# Mutating an antibody Fv against an ArsR family regulator

## The starting design

The starting design was an antibody Fv whose loops lay across helices, strands and a short loop of an ArsR family transcriptional regulator. All structures and outcomes here were computed, not measured, and real binding may differ.

Target: MSIQAILDSQQRLVILRSLLDIGGAANESILNDCLDQLGTGRVTRDRVKTLLAWLEEQGLVRIERLAQVQVAHLTGRGQDVAEGRATVPGIKKPRAED

Starting design: VH: QVQLVESGGGVVQPGRSLRLSCAASGFTVSDYHMHWVRQAPGKGLEWVALILGRLDLEYYADSVKGRFTISRDNSKNTVYLQVNTLRAEDTALYYCARTMASDKPNVGRGFDYWGQGTLVTVSS VL: QSVLTQPPSVSAAPGQMVTISCSGSSSITGDTRISWYQHLPGTAPKLLIYDNTKRPSGIPDRFSGSKSGTSVTLGITGLQTGDEADYYCGTYDLITFQRVFGGGTKLTVL

Predicted complex (target, then binder):
């Protein structure tokens, strides 16, 4: 597994966990704040959009486009993955008590 | 039961500072999104600031950004609002409020518990 | 900051019904959920409706909420004199992540 694949899997989980903790939806700027706080580092806006596109393709988020901003909405399956009730290849498993 | 008690309001001159406190009981503040909401005399409710539960991220209304700071002390189960560079338009009753608990992803949750408010009067 | 629009006042007789509207831009009322608050003079605001239509425990079913597109409505049936209050809708702006309230509606029971 490449270093990039490890980082992808971690950042995908951070996004799902952050959406869950926030209350189900957030835009890419808010999610970048979460990535930065949770130790994966601040990334470009394009990187966040790439992570969201992948999560949308898996059915784990739904993207609402408002003006020039993407808003990610956590799906029920996305919540299950974030809480460890389901697994998806390419997403790091959450620890117990997350 | 759940209770929120605000304190720290008073009469101050423009340009001065206050620290408002919101002491919580009956729940753990770090598990909930906590807010400050104010109401100026004769006006409606105005959201002021938010600190996210479980995350130390803070968000502010444009009218207070750069002047107010929300914070939380988990050991005292207390939320604060540091109100700096006060202006006449900051005169208001300041409420502390909690976002209701969610067992589903849902961004539109209301504020289920409020305190009775602490009054800030900015007067020369 | 974006504004939710409410009528400034509504009135009806005891026993009647009234509706209070709340509208805003799609960035505010899109896929977000609306809450409603009753604010009686001298008290803290009280949550009446959350998630557009749901009532917290203790709120009678004569209070109801609905949402159609970007327009949201609070309905109050069987009006009582104790229902005289200010009523606020609230939500958050999905673009700014800020919380917003409507300007408030004063209900008078005549």
């Amino acid at each position: 597994m490449s270093i990039q694949a490890i980082l992808d899997s971690q950042q995908r989980l951070v996004i799902l966990r952050s959406l869950l903790d926030i209350g189900g939806a957030a835009n890419e700027s808010i999610l970048n704040d979460c990535l930065d706080q949770l130790g994966t580092g601040r990334v470009t806006r394009d990187r966040v959009k790439t992570l969201l596109a992948w999560l949308e393709e898996q059915g784990l988020v739904r993207i609402e486009r408002l003006a020039q901003v993407q808003v990610a909405h956590l799906t029920g399956r996305g919540q299950d993955v974030a809480e460890g009730r389901a697994t998806v290849p390419g997403i790091k498993k959450p620890r117990a008590e997350d | 039961q759940v209770q929120l008690v605000e304190s720290g309001g008073g009469v101050v001159q423009p340009g001065r500072s206050l620290r408002l406190s919101c002491a919580a009981s009956g729940f753990t503040v770090s598990d909930y999104h906590m807010h400050w909401v104010r109401q100026a005399p004769g006006k409606g409710l105005e959201w002021v600031a938010l600190i996210l539960g479980r995350l130390d991220l803070e968000y502010y209304a444009d009218s207070v950004k750069g002047r107010f700071t929300i914070s939380r002390d988990n050991s005292k189960n207390t939320v604060y609002l540091q109100v700096n560079t006060l202006r006449a338009e900051d005169t208001a009753l300041y409420y502390c409020a909690r976002t209701m608990a969610s067992d589903k992803p849902n961004v539109g949750r209301g504020f289920d518990y409020w305190g009775q408010g602490t009054l800030v009067t900015v007067s020369s | 900051q974006s504004v939710l629009t409410q009528p400034p006042s509504v009135s009806a007789a005891p026993g009647q019904m009234v509706t209070i509207s709340c509208s805003g831009s799609s960035s505010i009322t899109g896929d977000t959920r609306i809450s409603w608050y009753q604010h009686l003079p001298g008290t803290a605001p009280k949550l009446l409706i959350y998630d557009n239509t749901k009532r917290p425990s203790g709120i009678p079913d004569r209070f109801s909420g609905s949402k159609s597109g970007t327009s949201v409505t609070l309905g109050i049936t069987g009006l009582q004199t104790g229902d005289e209050a200010d009523y606020y809708c609230g939500t958050y702006d999905l673009i700014t992540f800020q919380r917003v309230f409507g300007g408030g509606t004063k209900l008078t029971v005549l």

Residues are numbered sequentially along each chain. Heavy-chain CDR-H2 rested on the target helix bearing Ile30, Asp33, Cys34, Gln37 and Leu38, while CDR-H3 made backbone hydrogen bonds with target Gly23. Light-chain CDR-L3 covered target Ile22, Ile30, Leu66 and Val71, and CDR-L1 faced target Arg62 and Glu64.

## Heavy-chain asparagine 106 to serine, light-chain isoleucine 95 to valine

The change was to two smaller side chains; the predicted hold on the target was tighter. Val95 kept the backbone hydrogen bond to target Asn27 and the contact with Leu66, and also reached Val69. Ser106 lost the backbone bond to target Gly23. Better nonpolar fit may explain the gain, though neither mutation was tested alone. This mutant became the current lead.

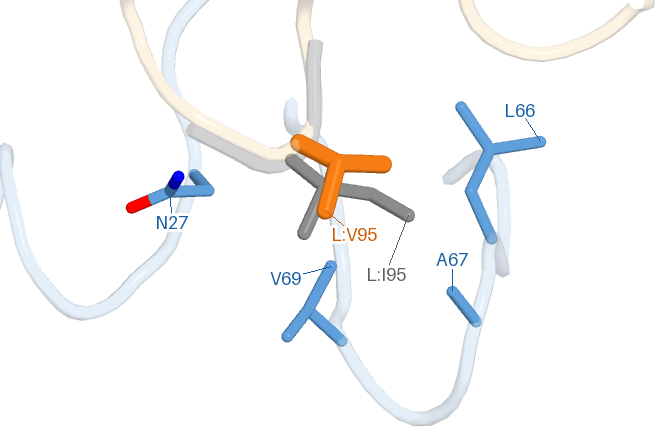
Light-chain isoleucine 95 (gray) to valine (orange), with target Asn27, Leu66 and Val69 in blue. These views use one predicted model apiece and draw its polar contacts as dashes; the text follows the consensus of the predictions, so the two can differ.

## Heavy-chain leucine 55 to isoleucine and valine 107 to glycine

Relative to the current lead, this pair was predicted to be highly detrimental to binding. Residue 55 moved from target Leu38 to Gln37. Gly107 made a backbone hydrogen bond with target Gly23, which valine had only grazed. Lost nonpolar contact or a floppier CDR-H3 may have outweighed that bond.

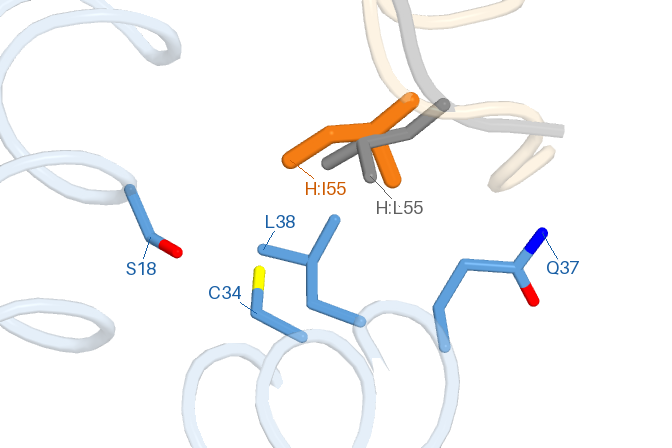
Heavy-chain leucine 55 to isoleucine, near target Gln37 and Leu38.

## Light-chain valine 95 to tyrosine

Placed in the current lead, this mutation shifted predicted binding very unfavorably. Valine had nestled against target Leu66 and Val69. The mutant could not be positioned reliably, so it is only an inference that the aromatic ring was too bulky.

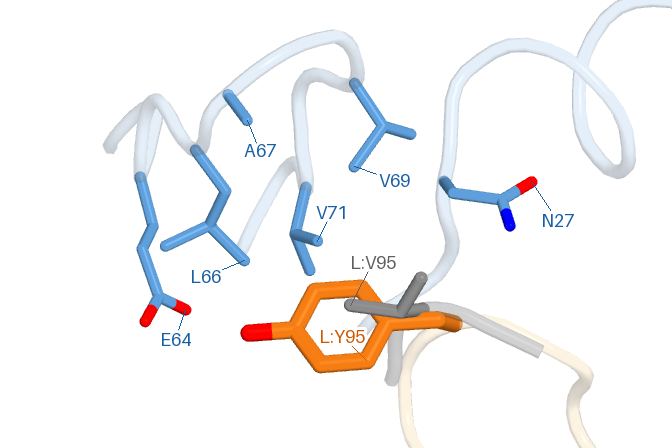
Light-chain valine 95 to tyrosine, near target Asn27, Leu66 and Val69.

## Heavy-chain serine 106 to alanine, light-chain phenylalanine 97 to leucine

This change removed a hydroxyl and a ring; the modelled hold was far looser. Ser106 had lacked a stable partner, whereas Phe97 had covered target Ile22 and Ile30. That makes the ring the likelier loss, but the mutations came together and the new arrangement was uncertain.

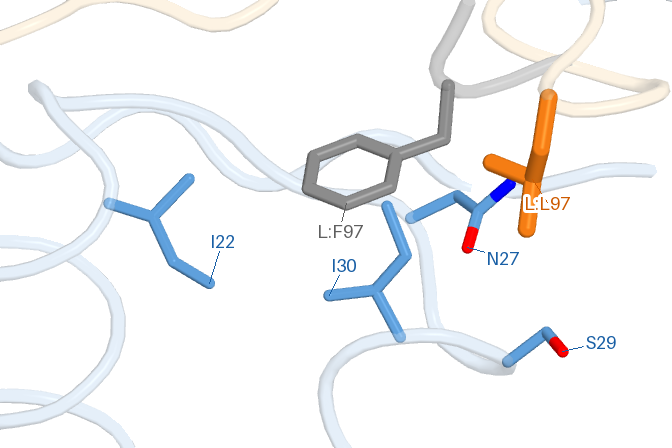
Light-chain phenylalanine 97 to leucine, beside target Ile22 and Ile30.

## Heavy-chain aspartate 56 to asparagine and leucine 57 to glycine

These mutations were expected to harm binding severely. Asp56 had only brushed target Gln37, but Leu57 had lain against Asp33 and Cys34. No dependable structure emerged; glycine, lacking a side chain, plausibly left that helix uncovered.

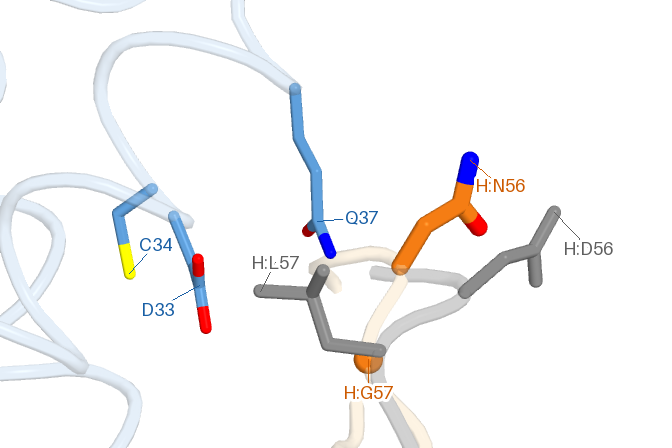
Heavy-chain aspartate 56 to asparagine and leucine 57 to glycine, by target Asp33, Cys34 and Gln37.

## Light-chain aspartate 31 to isoleucine and leucine 94 to glutamate

In the current lead, this pair moved computed binding sharply for the worse. Asp31 had formed a salt bridge with target Arg62, and Leu94 had contacted target Leu66 and Val71. The mutant's placement was unresolved. Losing the bridge or forcing a charge onto a nonpolar patch could each have been costly.

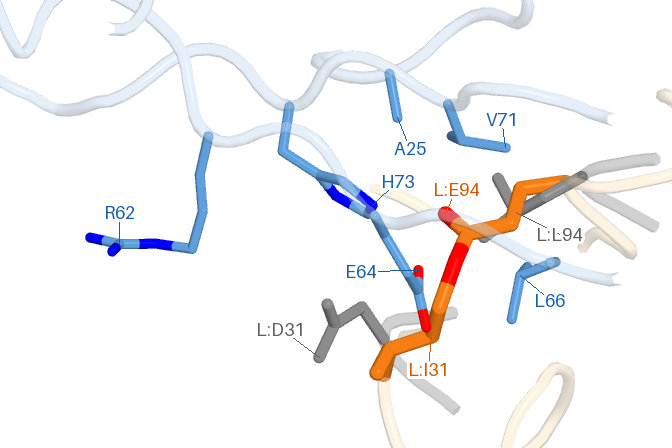
Light-chain aspartate 31 to isoleucine and leucine 94 to glutamate, by target Arg62, Leu66 and Val71.

## Light-chain aspartate 31 to arginine

The change was a charge reversal; the predicted hold was neither tighter nor looser. Aspartate had paired with target Arg62 while sitting near the like-charged Glu64. Arginine instead paired with Glu64 and touched Leu66. One salt bridge apparently substituted for another, and the current lead kept aspartate.

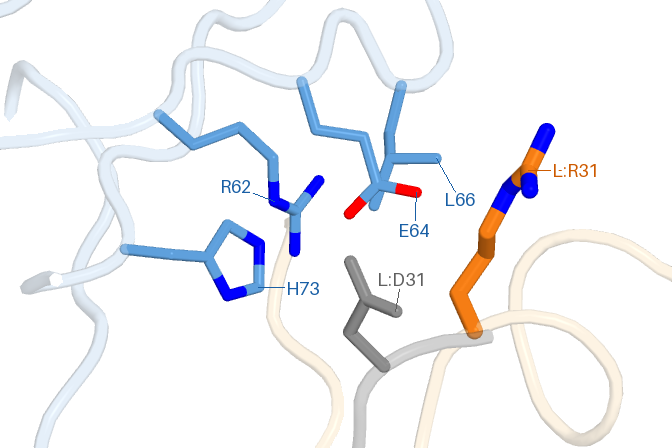
Light-chain aspartate 31 to arginine, near target Arg62, Glu64 and Leu66.

## Heavy-chain leucine 57 to methionine and tyrosine 59 to phenylalanine

Compared with the current lead, this mutant was predicted to bind less well. Met57 left target Asp33 and Cys34 for Ile30. Phe59 still met target Ile30 but lacked the hydroxyl for the hydrogen bond to Asp33. Both mutations thus withdrew from Asp33, a possible source of the loss.

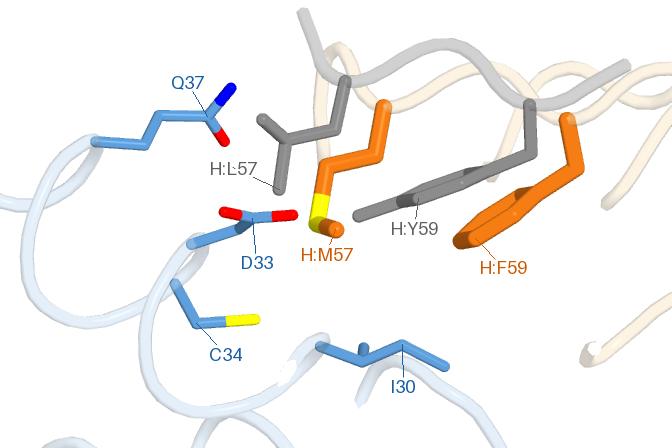
Heavy-chain leucine 57 to methionine and tyrosine 59 to phenylalanine, by target Ile30, Asp33 and Cys34.

## Heavy-chain tyrosine 59 to tryptophan, light-chain tyrosine 92 to phenylalanine

Together these shifted modelled binding very unfavorably. Trp59 stayed on target Ile30 without the hydrogen bond to Asp33, and heavy-chain Leu57 also lost Asp33. Phe92 gave up faint contacts with target Ile22 and Ala25. Other binder residues gained contacts with target Ile22, Ala25 and Ala26, apparently without compensating.

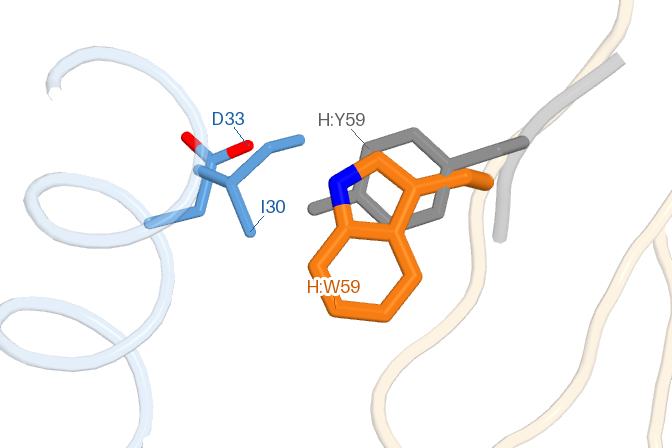
Heavy-chain tyrosine 59 to tryptophan, beside target Ile30 and Asp33.

## Heavy-chain leucine 57 to alanine, light-chain valine 95 to leucine

This change shortened one side chain and lengthened another; the expected hold was much looser. Leu57 had covered target Asp33 and Cys34, and Val95 target Leu66 and Val69. Without a trustworthy structure, a gap at the first site and crowding at the second remained guesses.

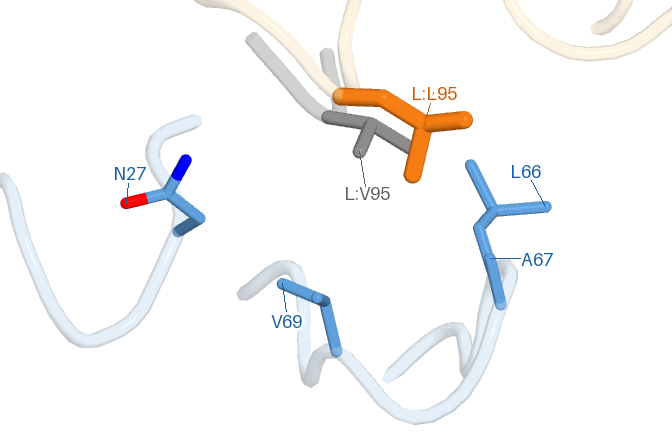
Light-chain valine 95 to leucine, near target Leu66 and Val69.

## Light-chain threonine 29 to serine

This mutation was predicted to benefit binding. Threonine had made no lasting contact, whereas serine hydrogen-bonded to target Glu64. Both carry a hydroxyl, so removing the methyl group may have let it turn toward the carboxylate. This mutant became the current lead.

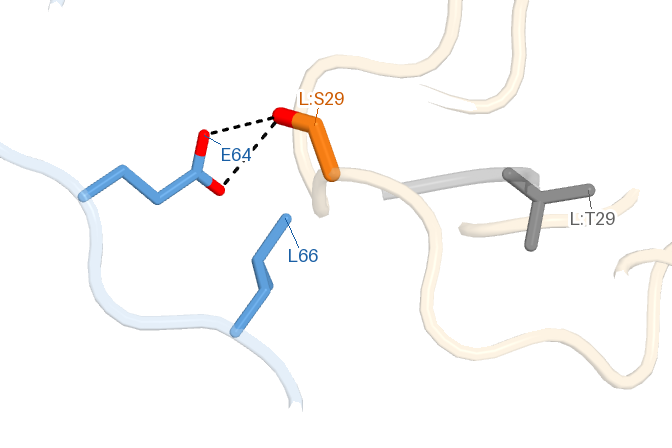
Light-chain threonine 29 to serine, near target Glu64 and Leu66, with the earlier binder overlaid on the new pose.

## Heavy-chain serine 106 to phenylalanine, light-chain phenylalanine 97 to proline

Added to the current lead, these greatly weakened computed binding. Ser106 had by now regained its backbone bond to target Gly23, and phenylalanine preserved it, although heavy-chain Pro105 lost target Leu20. Pro97 reached target Ile30 but no longer Ile22, suggesting that spanning both takes a larger side chain.

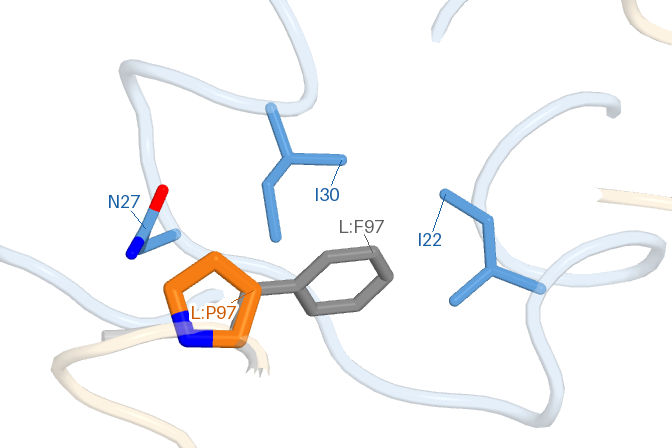
Light-chain phenylalanine 97 to proline, beside target Ile22 and Ile30.

## Heavy-chain aspartate 56 to leucine, light-chain leucine 94 to isoleucine

This change removed a charge and moved a branch point; the predicted hold was far looser. Leu56 gained a backbone hydrogen bond to target Gln37. Ile94 kept target Val71 but lost its backbone bond to Asn27, and heavy-chain Arg54 approached target Arg17. The missing bond or that charge repulsion may have contributed.

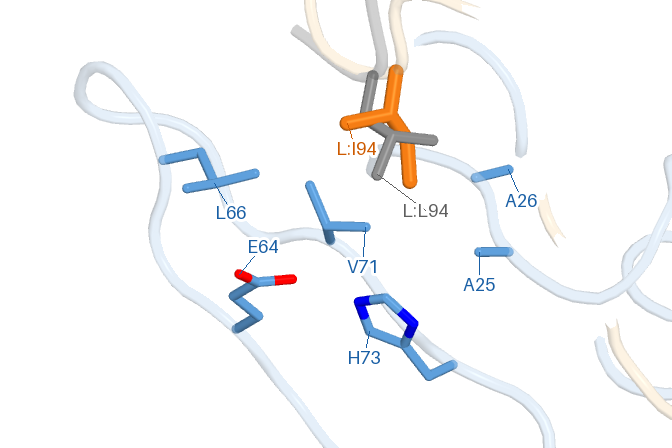
Light-chain leucine 94 to isoleucine, near target Leu66 and Val71.

## Light-chain serine 27 to glutamate and isoleucine 28 to valine

This pair was expected to be roughly neutral for binding. Neither CDR-L1 position engaged the target consistently before or after, which fits that outcome. The current lead was unchanged.

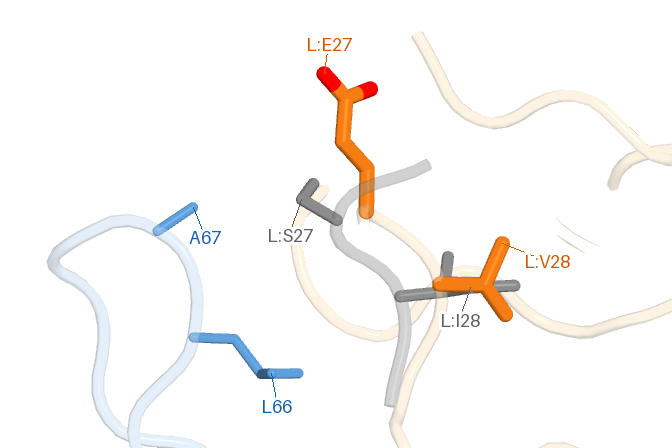
Light-chain serine 27 to glutamate and isoleucine 28 to valine, with target Leu66 and Ala67.

## Heavy-chain aspartate 56 to glycine, light-chain aspartate 31 to serine

Placed in the current lead, these shifted predicted binding favorably. Asp31 no longer had a stable partner, while Ser31 hydrogen-bonded to target Glu64. Gly56 surrendered only a glancing contact with target Gln37. Nearby, heavy-chain Leu55 reached target Ile22, and heavy-chain Arg54 formed a salt bridge with target Asp21, though it also neared Arg17. Glycine may have let CDR-H2 resettle, and neutral serine may suit Glu64 better than an acid, but their effects were not separated. Both were carried forward.

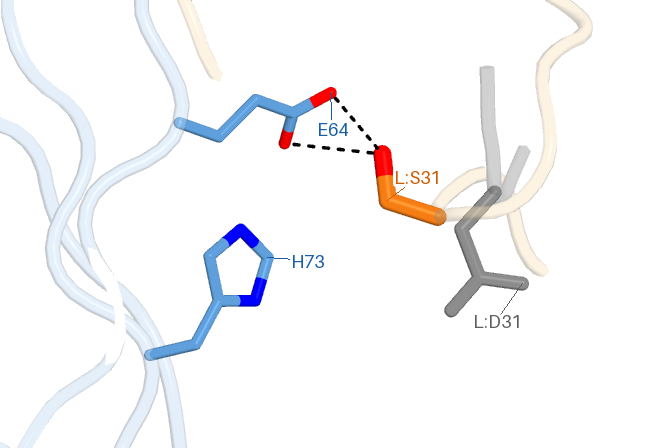
Light-chain aspartate 31 to serine, beside target Glu64 and His73.

## Heavy-chain leucine 57 to alanine

The change was a single truncation; the modelled hold was much looser. Leucine had covered target Asp33, Cys34 and Gln37, whereas alanine scarcely reached Gln37. Heavy-chain Leu55 also slipped from target Ile22 to Ser18. Leucine's bulk therefore seemed to seat the loop on the helix.

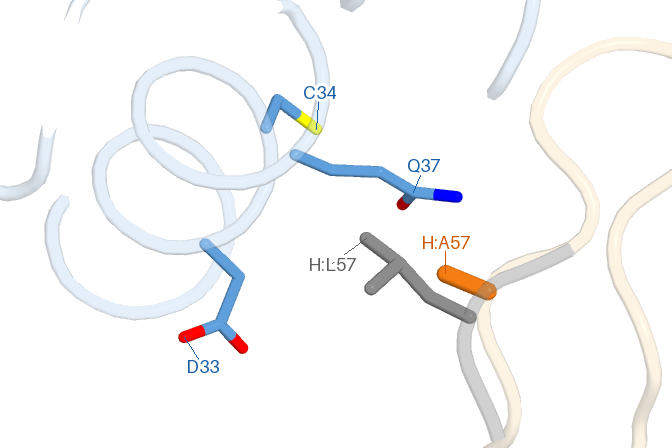
Heavy-chain leucine 57 to alanine, by target Asp33, Cys34 and Gln37.

## Light-chain threonine 32 to asparagine and tyrosine 92 to leucine

Relative to the current lead, this pair was predicted to be about neutral, and it was not kept. Position 32 had no regular partner in either form. Leu92 lost tyrosine's hydrogen bond to the target Ala25 backbone. Contacts with target Gly23 and Val69 were lost elsewhere, while heavy-chain Arg54 settled against target Asp21. The contacts did not readily explain this tolerance.

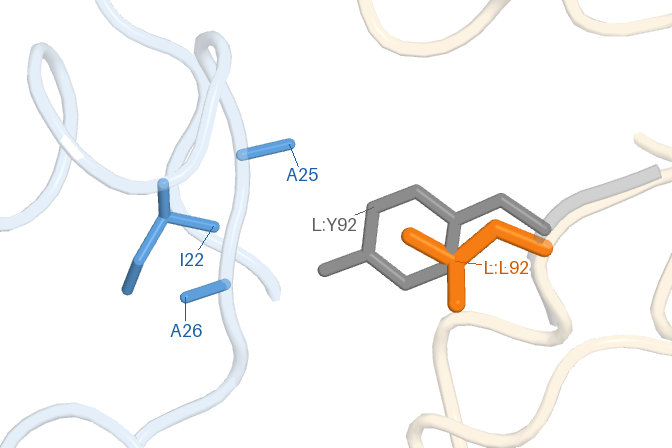
Light-chain tyrosine 92 to leucine, near target Ile22 and Ala25.

## The final design

The best design combined heavy-chain aspartate 56 to glycine and asparagine 106 to serine with light-chain threonine 29 to serine, aspartate 31 to serine and isoleucine 95 to valine. It was predicted to bind far better than the start, with a confidently modelled interface.

Final design: VH: QVQLVESGGGVVQPGRSLRLSCAASGFTVSDYHMHWVRQAPGKGLEWVALILGRLGLEYYADSVKGRFTISRDNSKNTVYLQVNTLRAEDTALYYCARTMASDKPSVGRGFDYWGQGTLVTVSS VL: QSVLTQPPSVSAAPGQMVTISCSGSSSISGSTRISWYQHLPGTAPKLLIYDNTKRPSGIPDRFSGSKSGTSVTLGITGLQTGDEADYYCGTYDLVTFQRVFGGGTKLTVL

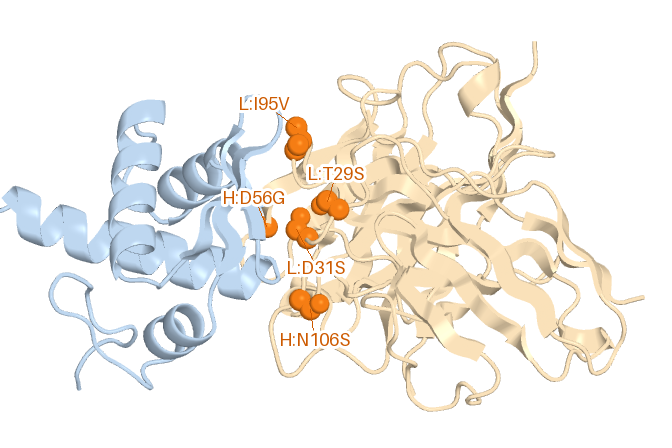
The final complex, with the target pale blue, the binder pale orange and mutated side chains as orange spheres.

## What this target wants

The predictions favored closely fitted nonpolar side chains: heavy-chain Leu55 and Leu57 on the target's helices, light-chain Phe97 across target Ile22 and Ile30, and light-chain Leu94 and Val95 over target Leu66, Val69 and Val71. Of these, only positions 57 and 95 were probed singly.

Favored polar contacts included heavy-chain Tyr59 with target Asp33, heavy-chain Arg54 with target Asp21, and a small light-chain CDR-L1 hydroxyl near target Glu64. Heavy-chain His33 and CDR-H3 bonded to the target backbone from Asp21 to Gly23, and the CDR-L3 backbone to target Asn27.

The predictions argued against shrinking heavy-chain Leu57 or putting a large ring at light-chain position 95. Paired mutations suggested, less firmly, leaving heavy-chain Tyr59 and light-chain Leu94 and Phe97 alone, even when a replacement looks conservative.